Designing a nanobody against a pentapeptide repeat protein

The site on this target, a pentapeptide repeat-containing protein from Actinomycetota (possibly a single domain of it), posed a problem of mixed chemistry. Its loops and strands set nonpolar side chains among acidic and basic ones, so a binder had to cover greasy surface without leaving a buried charge unpaired.

Target sequence: MTTDVTGRRFAGEDWYARELVGERFVDCELVDVDLTEATITDCAFEGTRFRNVRLNAARLERTRLTGCTFEGSSFFDATLVGCKLTGSELVGCTLLPLTVEGGDWSYVSLRQADLRRLELTEVNLEEADLTEADLTGAAIHSCRMARAVLRGVVMRGASLVGSDLAGIQLAEVDLRGVTIDLAQAALVAESLGATVV

Starting nanobody: EVQLVESGGGLVQAGGSLRLSCAASGSITDKNKMRWYRQAPGKQRELVASIGPRDSAGYVDSVKGRFTISRDNAENTLYLQMNSLKPEDTAVYYCWDKNSSSGKKEYWGQGTQVTVSS

Predicted structure:
């Protein structure tokens, strides 16, 4: 019988290549934990704080990381498949390269994150906070991005084709060198006060 | 089947530079994930640098700012430029390749020795 781990602190632990399956961590804290090359499947981390945690080359599948905080942590060469990051905040994290296959990243905070050349396809980014993130050369295709915050984002060379941009303050976004589709162009024109027929 | 052959290793004094090459027998595309690993005597093999789709690249903290991973898809070659080398960089360096279109097949090179003397 699998039980929840609640309110625990794990510090300096070596979980290198650990296999976590069907485990649930609630209101926990991981500090200086090495999860390099770990496999994390069908797990949940809720309200959990990750400080200086290494997930280098880790594979997370169908795992919830909801309402979590990641500080100075590394996702270097990680793979996230069908993961839920709803409401989580990533501060000072290494996020590249990163392989993402679907998932729910709604309300995630990625302020000032280095996301250059990141590829996201069919990911839910509704209400995501990308303030001052670097998306140079990124491909964000067919993503739900309604009401995402893009203030100060750098996107030269990026492509947003197919993504839902409704409710974004597009007049405040520098779109020079960004590839958009026709429906998105209409939204941009409307944000600048035009009526599109 | 893909074969990977590393070259460019050798003996270098601390502070020096080396450029490793990894020649692939098959085609490399923008969809390949490729890595450099290293293994020092008596230690586990560790991931050093990775390059993925759209040439998104990253590094382990100990080499950030000193190492640069790159690739030339037309030449089917992966590179690792190593600057400001330190004795702790001494290891056998291995090339690794995985094409997501080919399923889960992973390919490893035979390794090239890098020795950094003080």
């Amino acid at each position: 019988m699998t039980t929840d781990v609640t309110g625990r602190r794990f510090a300096g632990e070596d979980w290198y290549a650990r296999e976590l399956v069907g485990e649930r961590f609630v209101d926990c804290e991981l500090v200086d934990v090495d999860l390099t090359e770990a496999t994390i499947t069908d797990c949940a981390f809720e309200g959990t704080r990750f400080r200086n945690v290494r997930l280098n080359a880790a594979r997370l599948e169908r795992t919830r990381l909801t309402g979590c905080t990641f500080e100075g942590s590394s996702f270097f060469d990680a793979t996230l498949v069908g993961c839920k990051l709803t409401g989580s905040e990533l501060v000072g994290c290494t996020l590249l390269p990163l392989t993402v296959e679907g998932g729910d990243w709604s309300y995630v905070s990625l302020r000032q994150a280095d996301l250059r050349r990141l590829e996201l396809t069919e990911v839910n980014l509704e209400e995501a906070d990308l303030t001052e993130a670097d998306l140079t050369g990124a491909a964000i295709h067919s993503c739900r991005m309604a009401r995402a915050v893009l203030r100060g984002v750098v996107m030269r060379g990026a492509s947003l084709v197919g993504s839902d941009l409704a409710g974004i303050q597009l007049a405040e976004v520098d779109l020079r060198g960004v590839t958009i589709d026709l429906a998105q162009a209409a939204l941009v024109a409307e944000s600048l006060g035009a009526t599109v027929v | 089947e893909v074969q990977l052959v590393e070259s460019g290793g050798g003996l270098v004094q601390a502070g020096g530079s080396l450029r490793l090459s990894c020649a692939a027998s098959g085609s490399i595309t923008d969809k390949n994930k490729m890595r450099w690993y290293r293994q020092a005597p008596g230690k586990q093999r560790e991931l050093v640098a990775s390059i993925g789709p759209r040439d998104s690249a990253g590094y382990v903290d100990s080499v950030k700012g000193r190492f640069t991973i790159s690739r030339d898809n037309a030449e089917n070659t992966l590179y690792l430029q190593m600057n400001s080398l330190k004795p702790e960089d001494t290891a056998v360096y291995y090339c690794w390749d995985k094409n997501s279109s080919s399923g889960k097949k992973e390919y490893w090179g035979q390794g090239t020795q890098v020795t950094v003397s003080s």

All structures and binding effects described here were predicted by computation, and none was measured at the bench. Residues are numbered sequentially along each chain, not by an antibody scheme. Each candidate was built from the best design so far, called the reference, and compared with it. Replacements were always in the nanobody.

Candidate 1. The replacements were P53->G and S56->N in CDR2, with K98->Q and S100->L in CDR3. P53 had grazed the target's R117 and E119, S56 had rested against R117, and the CDR3 pair had no lasting contacts. The set was predicted to weaken binding. N56 formed hydrogen bonds to the target backbone at R116 and R117, but the binder's S50 lost its packing on target P97, and its K64 lost a hydrogen bond to target T94. Binder K104 also approached the like-charged target R59. These costs probably outweighed the gain.

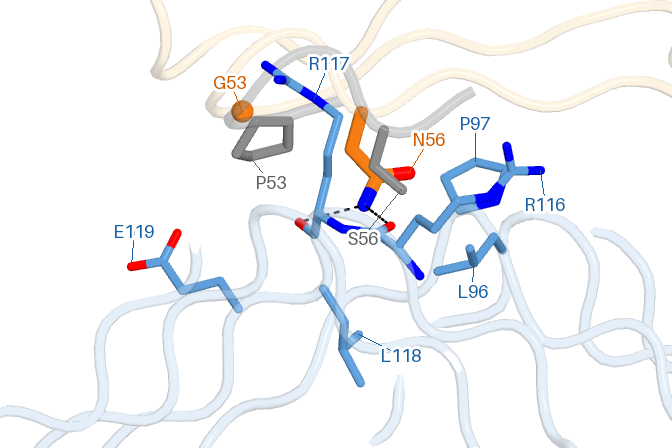
S56->N and P53->G near target P97, R116, R117 and E119, with old side chains gray, new ones orange and target residues blue. In every panel, a dashed line is a polar contact in that particular model; only those that persist from model to model count as bonds in the text.

Candidate 2. K33->H in CDR1 was paired with A57->T in CDR2. K33 had formed a salt bridge with target D77 and hydrogen bonds to T79 and T99, while A57 had brushed target L96 and P97. The pair was predicted to be beneficial and became the reference. H33 packed on D77 and hydrogen-bonded to it, and T57 remained peripheral. A compact ring may have suited the aspartate better than a flexible lysine, although neither replacement was tested alone.

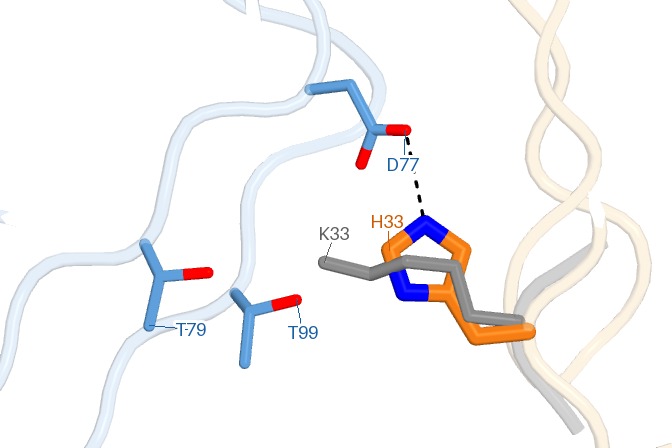
K33->H beside target D77, T79 and T99.

Candidate 3. G58->D and Y59->L altered two CDR2 residues that lay lightly against target F76, with G58 also near L96 and P97. Binding was predicted to be far worse, and no reliable complex emerged. A carboxylate would plausibly be costly beside this nonpolar patch.

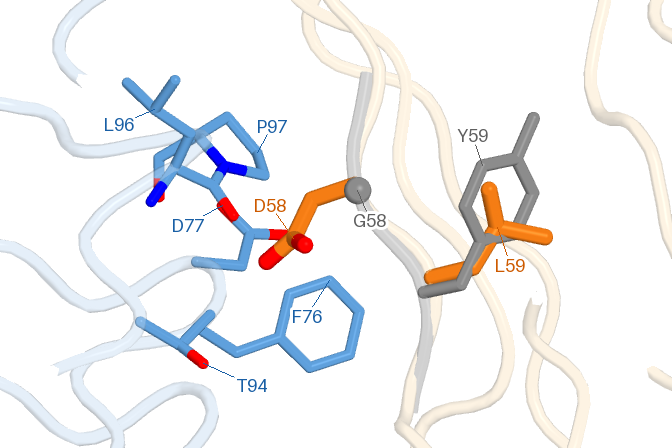
G58->D and Y59->L overlaid on the reference pose, near target F76, L96 and P97.

Candidate 4. S56->T added a methyl group to a residue packed on target R117, and G58->S added a small side chain near target F76, L96 and P97. These replacements were predicted to be strongly deleterious, leaving the binder without a dependable placement. Position 58 may have needed glycine's small size or backbone freedom, though T56 could also have been responsible.

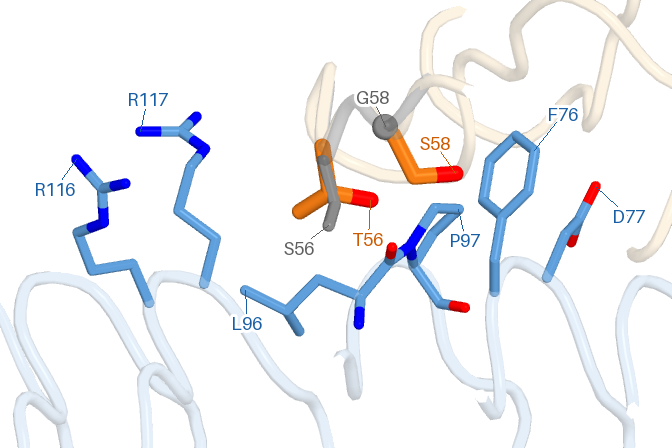
S56->T and G58->S overlaid on the reference pose, near target F76, P97 and R117.

Candidate 5. D55->N, S56->G, G58->S and Y59->R rewrote much of CDR2. The first two positions had contacted target R117, D55 only faintly, and the others had skimmed target F76. The candidate was predicted to bind much worse, and its orientation was uncertain. Losing G58 was again a possible cause, but four simultaneous changes obscured the reason.

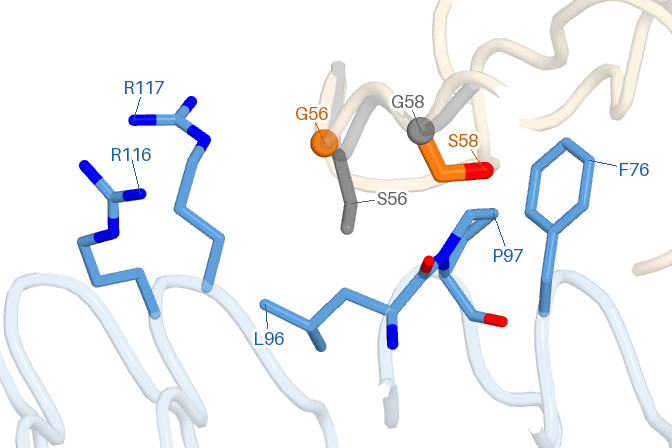
G58->S and S56->G overlaid on the reference pose, near target F76, P97 and R117.

Candidate 6. K31->G removed a CDR1 side chain with no stable target partner, and S56->N enlarged the serine lying on target R117. Together they were predicted to weaken binding greatly. N56 still packed on R117, but the binder's H33 stopped packing on target D77. That loss may have contributed, though it hardly explained so large a drop.

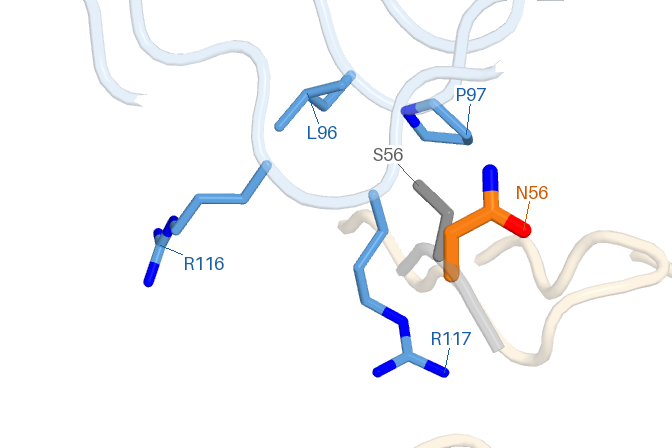
S56->N near target P97, R116 and R117.

Candidate 7. R35->K came with Y59->W. R35 had held target D77 through a salt bridge and a hydrogen bond to its backbone, and Y59 had lightly met target F76. The predicted effect was severely deleterious, with no trustworthy binding geometry. Lysine kept the charge but perhaps could not reproduce arginine's spread of hydrogen bond donors. The bulkier tryptophan might also have interfered.

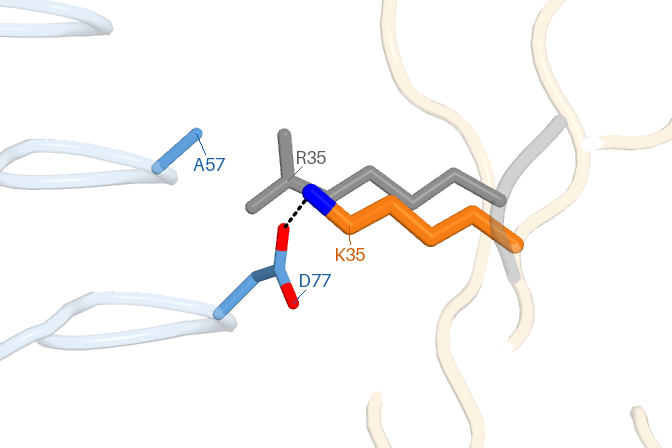
R35->K near target A57 and D77.

Candidate 8. H33->L replaced a hydrogen-bonding partner of target D77, while G58->R put a long cation where glycine had skirted target F76, L96 and P97. Much weaker binding was predicted, and the complex could not be modelled with confidence. Leucine cannot hydrogen-bond through its side chain, and arginine may have crowded the patch, so either could have been at fault.

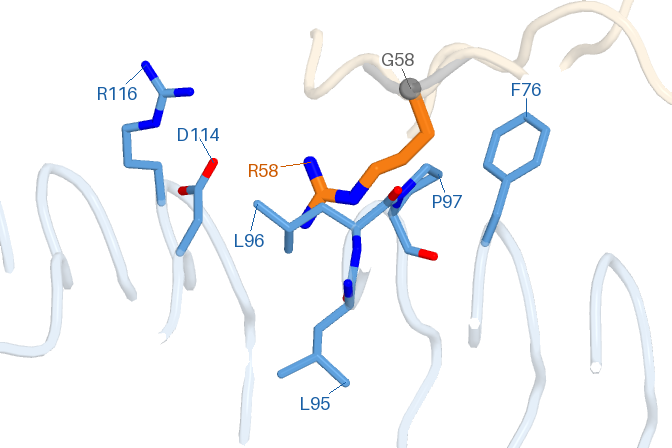
G58->R overlaid on the reference pose, near target F76, L96, P97 and R116.

Candidate 9. S50->W and R54->E both fell in CDR2. S50 had nestled among target F76, D77 and P97, hydrogen-bonding to D77. R54 had packed on target A139 and made hydrogen bonds with R117 and the backbone of G137. This candidate was predicted to bind far worse and found no convincing fit. Tryptophan was probably too large for the serine's niche, and glutamate may have been repelled by target E119.

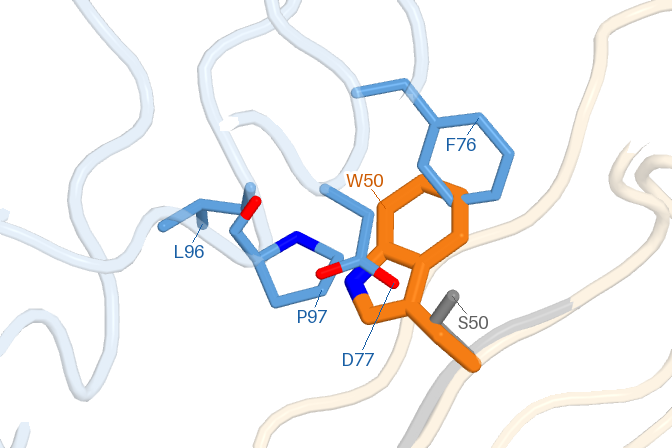
S50->W overlaid on the reference pose, among target F76, D77 and P97.

Candidate 10. G52->V was combined with T57->S. G52 had made no sustained contact, and T57 had only brushed target L96 and P97. The combination was predicted to strengthen binding and was carried forward. V52 now packed on target P97, while S57 stayed marginal. Covering the proline ring with a small hydrophobic group was the likeliest benefit, though it was not isolated.

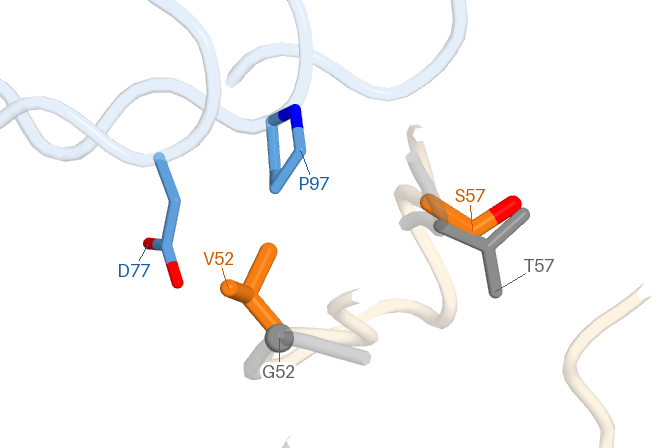
G52->V and T57->S near target D77 and P97.

Candidate 11. R54->I and D55->G removed two charges from CDR2. In the current reference, R54 had packed on target E119 and hydrogen-bonded to the G137 backbone, and D55 had grazed target R117. The pair was predicted to be strongly deleterious. I54 scarcely reached E119, and G55 remained a faint contact, so the arginine's interactions apparently went uncompensated.

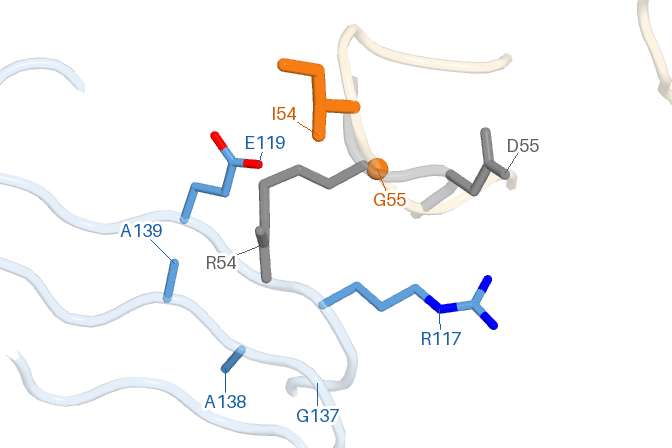
R54->I and D55->G near target R117, E119 and G137.

Candidate 12. P53->G replaced a proline with no steady partner, and S57->L enlarged a residue at the fringe of target L96 and P97. Predicted binding weakened sharply. Neither new residue gained a firm contact. Binder D55 acquired a salt bridge to target R117, but R54 lost hold of target E119 and G137, suggesting that the loop had rearranged to the arginine's disadvantage.

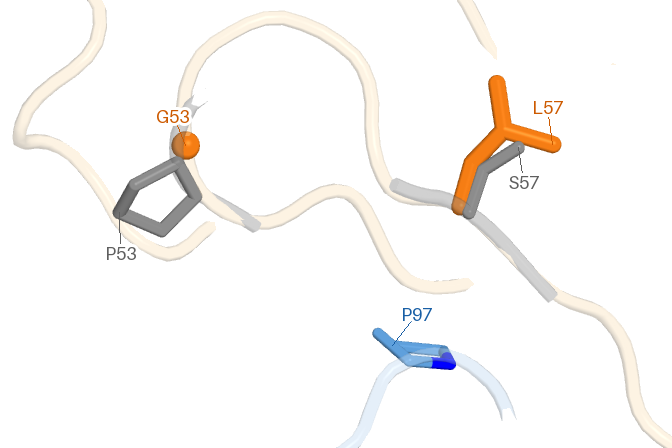
S57->L and P53->G near target P97.

Candidate 13. R54->I, at the contact with target E119 and G137, was joined by S100->L, at a CDR3 position that had been free of lasting contacts. The result was predicted to bind much worse. The nanobody docked differently, with I54 on target R64 and L100 on target G67 and G87. Losing the arginine while adding an exposed leucine may have favored this alternative.

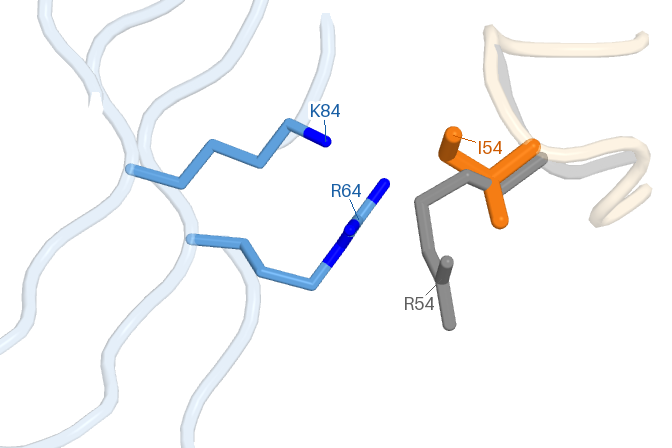
R54->I near target R64 and K84, with the old binder overlaid on the candidate's pose.

Candidate 14. P53->G and R54->I changed adjacent residues, of which only R54 had steadily engaged the target, at E119 and G137. They were predicted to weaken binding substantially. The binder shifted, and neither new residue held a contact. In this loop too, isoleucine seemed unable to take over from arginine.

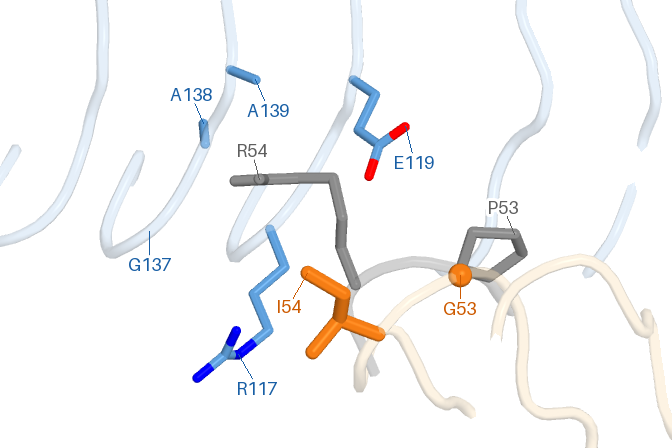
R54->I and P53->G near target R117, E119 and G137.

Candidate 15. S50->G removed the side chain that had packed on target F76, D77 and P97 and hydrogen-bonded to D77. Y59->I altered a light contact with F76. The pair was predicted to be deleterious. G50 and I59 made only glancing contacts, although binder R35 gained a hydrogen bond to the D77 backbone. The missing serine hydroxyl and packing were the probable cost.

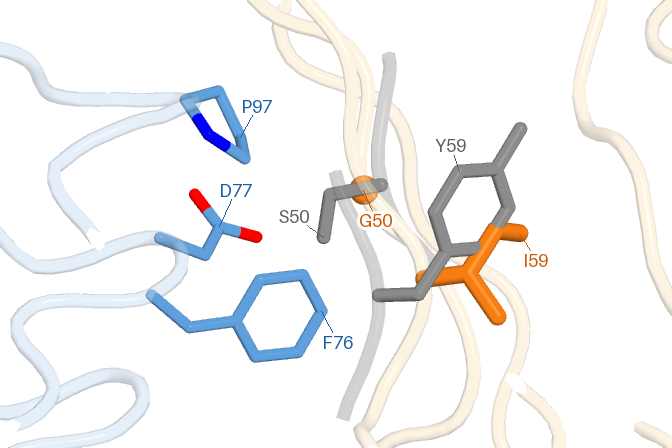
S50->G and Y59->I near target F76, D77 and P97.

Candidate 16. P53->G, R54->I, D55->G and S57->L were made together. R54 had engaged target E119 and G137, D55 and S57 had touched the target only lightly, and P53 had no regular partner. The set was predicted to bind better and became the reference. I54 packed on E119, and its backbone hydrogen-bonded to target R117 and E119, while the other three remained light contacts. These replacements had been predicted to do harm as the pairs in candidates 11, 12 and 14. Glycines on both sides may have let the I54 backbone settle against the target, though L57 could also have mattered.

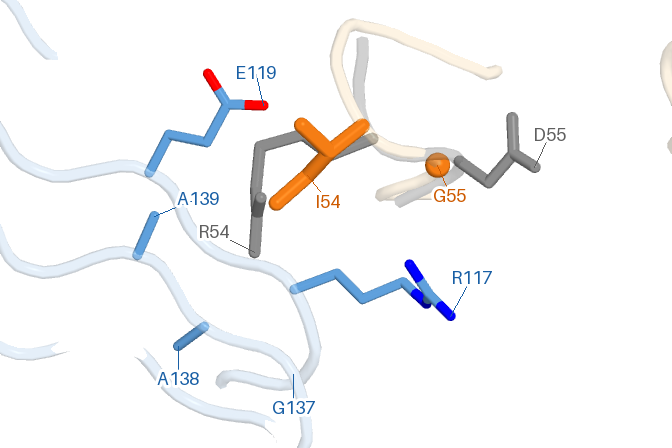
R54->I and D55->G near target R117, E119 and G137.

Candidate 17. R35->Y replaced the salt-bridge partner of target D77, and Y59->L trimmed a residue at the edge of target F76. The prediction was strongly deleterious, with no credible docking. As in candidate 7, losing the arginine was a likely cause, but both candidates also changed Y59.

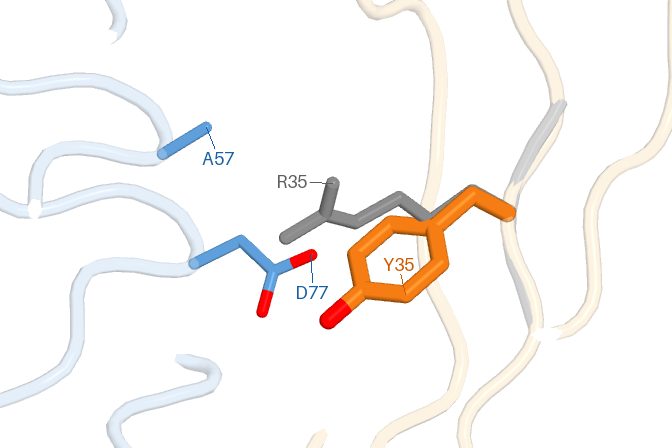
R35->Y overlaid on the reference pose, near target A57 and D77.

Candidate 18. The replacements were S50->A, I54->G, G55->R and L57->M. S50 had hydrogen-bonded to target D77, I54 had engaged target R117 and E119, and G55 and L57 had been peripheral. The candidate was predicted to bind far worse, and its placement was unresolved. It lacked both the serine hydroxyl and the isoleucine's packing, and it put a positive charge near target R117. Any of these could have hurt.

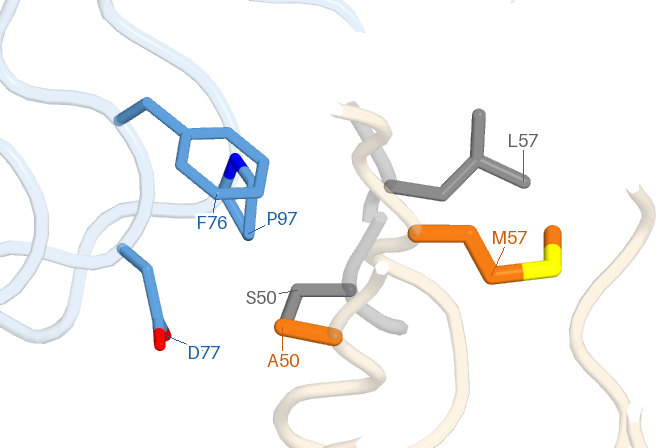
S50->A and L57->M near target F76, D77 and P97.

Candidate 16 was the best design overall. It had a confidently modelled interface and was predicted to bind far better than the start, from which it differed by K33->H, G52->V, P53->G, R54->I, D55->G and A57->L.

Final nanobody: EVQLVESGGGLVQAGGSLRLSCAASGSITDKNHMRWYRQAPGKQRELVASIVGIGSLGYVDSVKGRFTISRDNAENTLYLQMNSLKPEDTAVYYCWDKNSSSGKKEYWGQGTQVTVSS

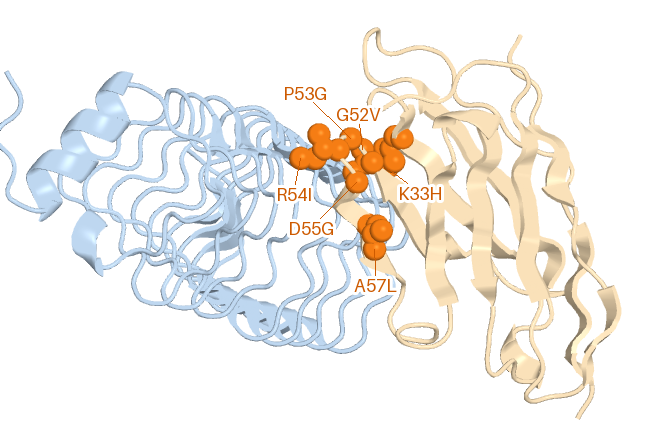
The final complex, with the target pale blue, the binder pale orange and side chains differing from the start shown as orange spheres.

The predictions favored a binder that surrounded target D77 with polar partners: histidine at 33, arginine at 35 and a small serine at 50. They also favored modest nonpolar cover for target F76 and P97, supplied by the binder's L47, V52 and V60. At target R117 and E119, they preferred backbone hydrogen bonds from a glycine-flanked I54, introduced together with L57, and S56 packed on R117. Framework contacts from binder Q44 to target Y16 and from binder K64 to target T94 completed the interface.

The predictions disfavored installing only part of that CDR2 loop. Every candidate that replaced the binder's R35, S50, S56, G58 or Y59 was also predicted to bind worse, although none of these changes was tested alone. The cautious reading is to keep those residues, to avoid bulk at 50 and 58, and to preserve the hydrogen bonds around target D77.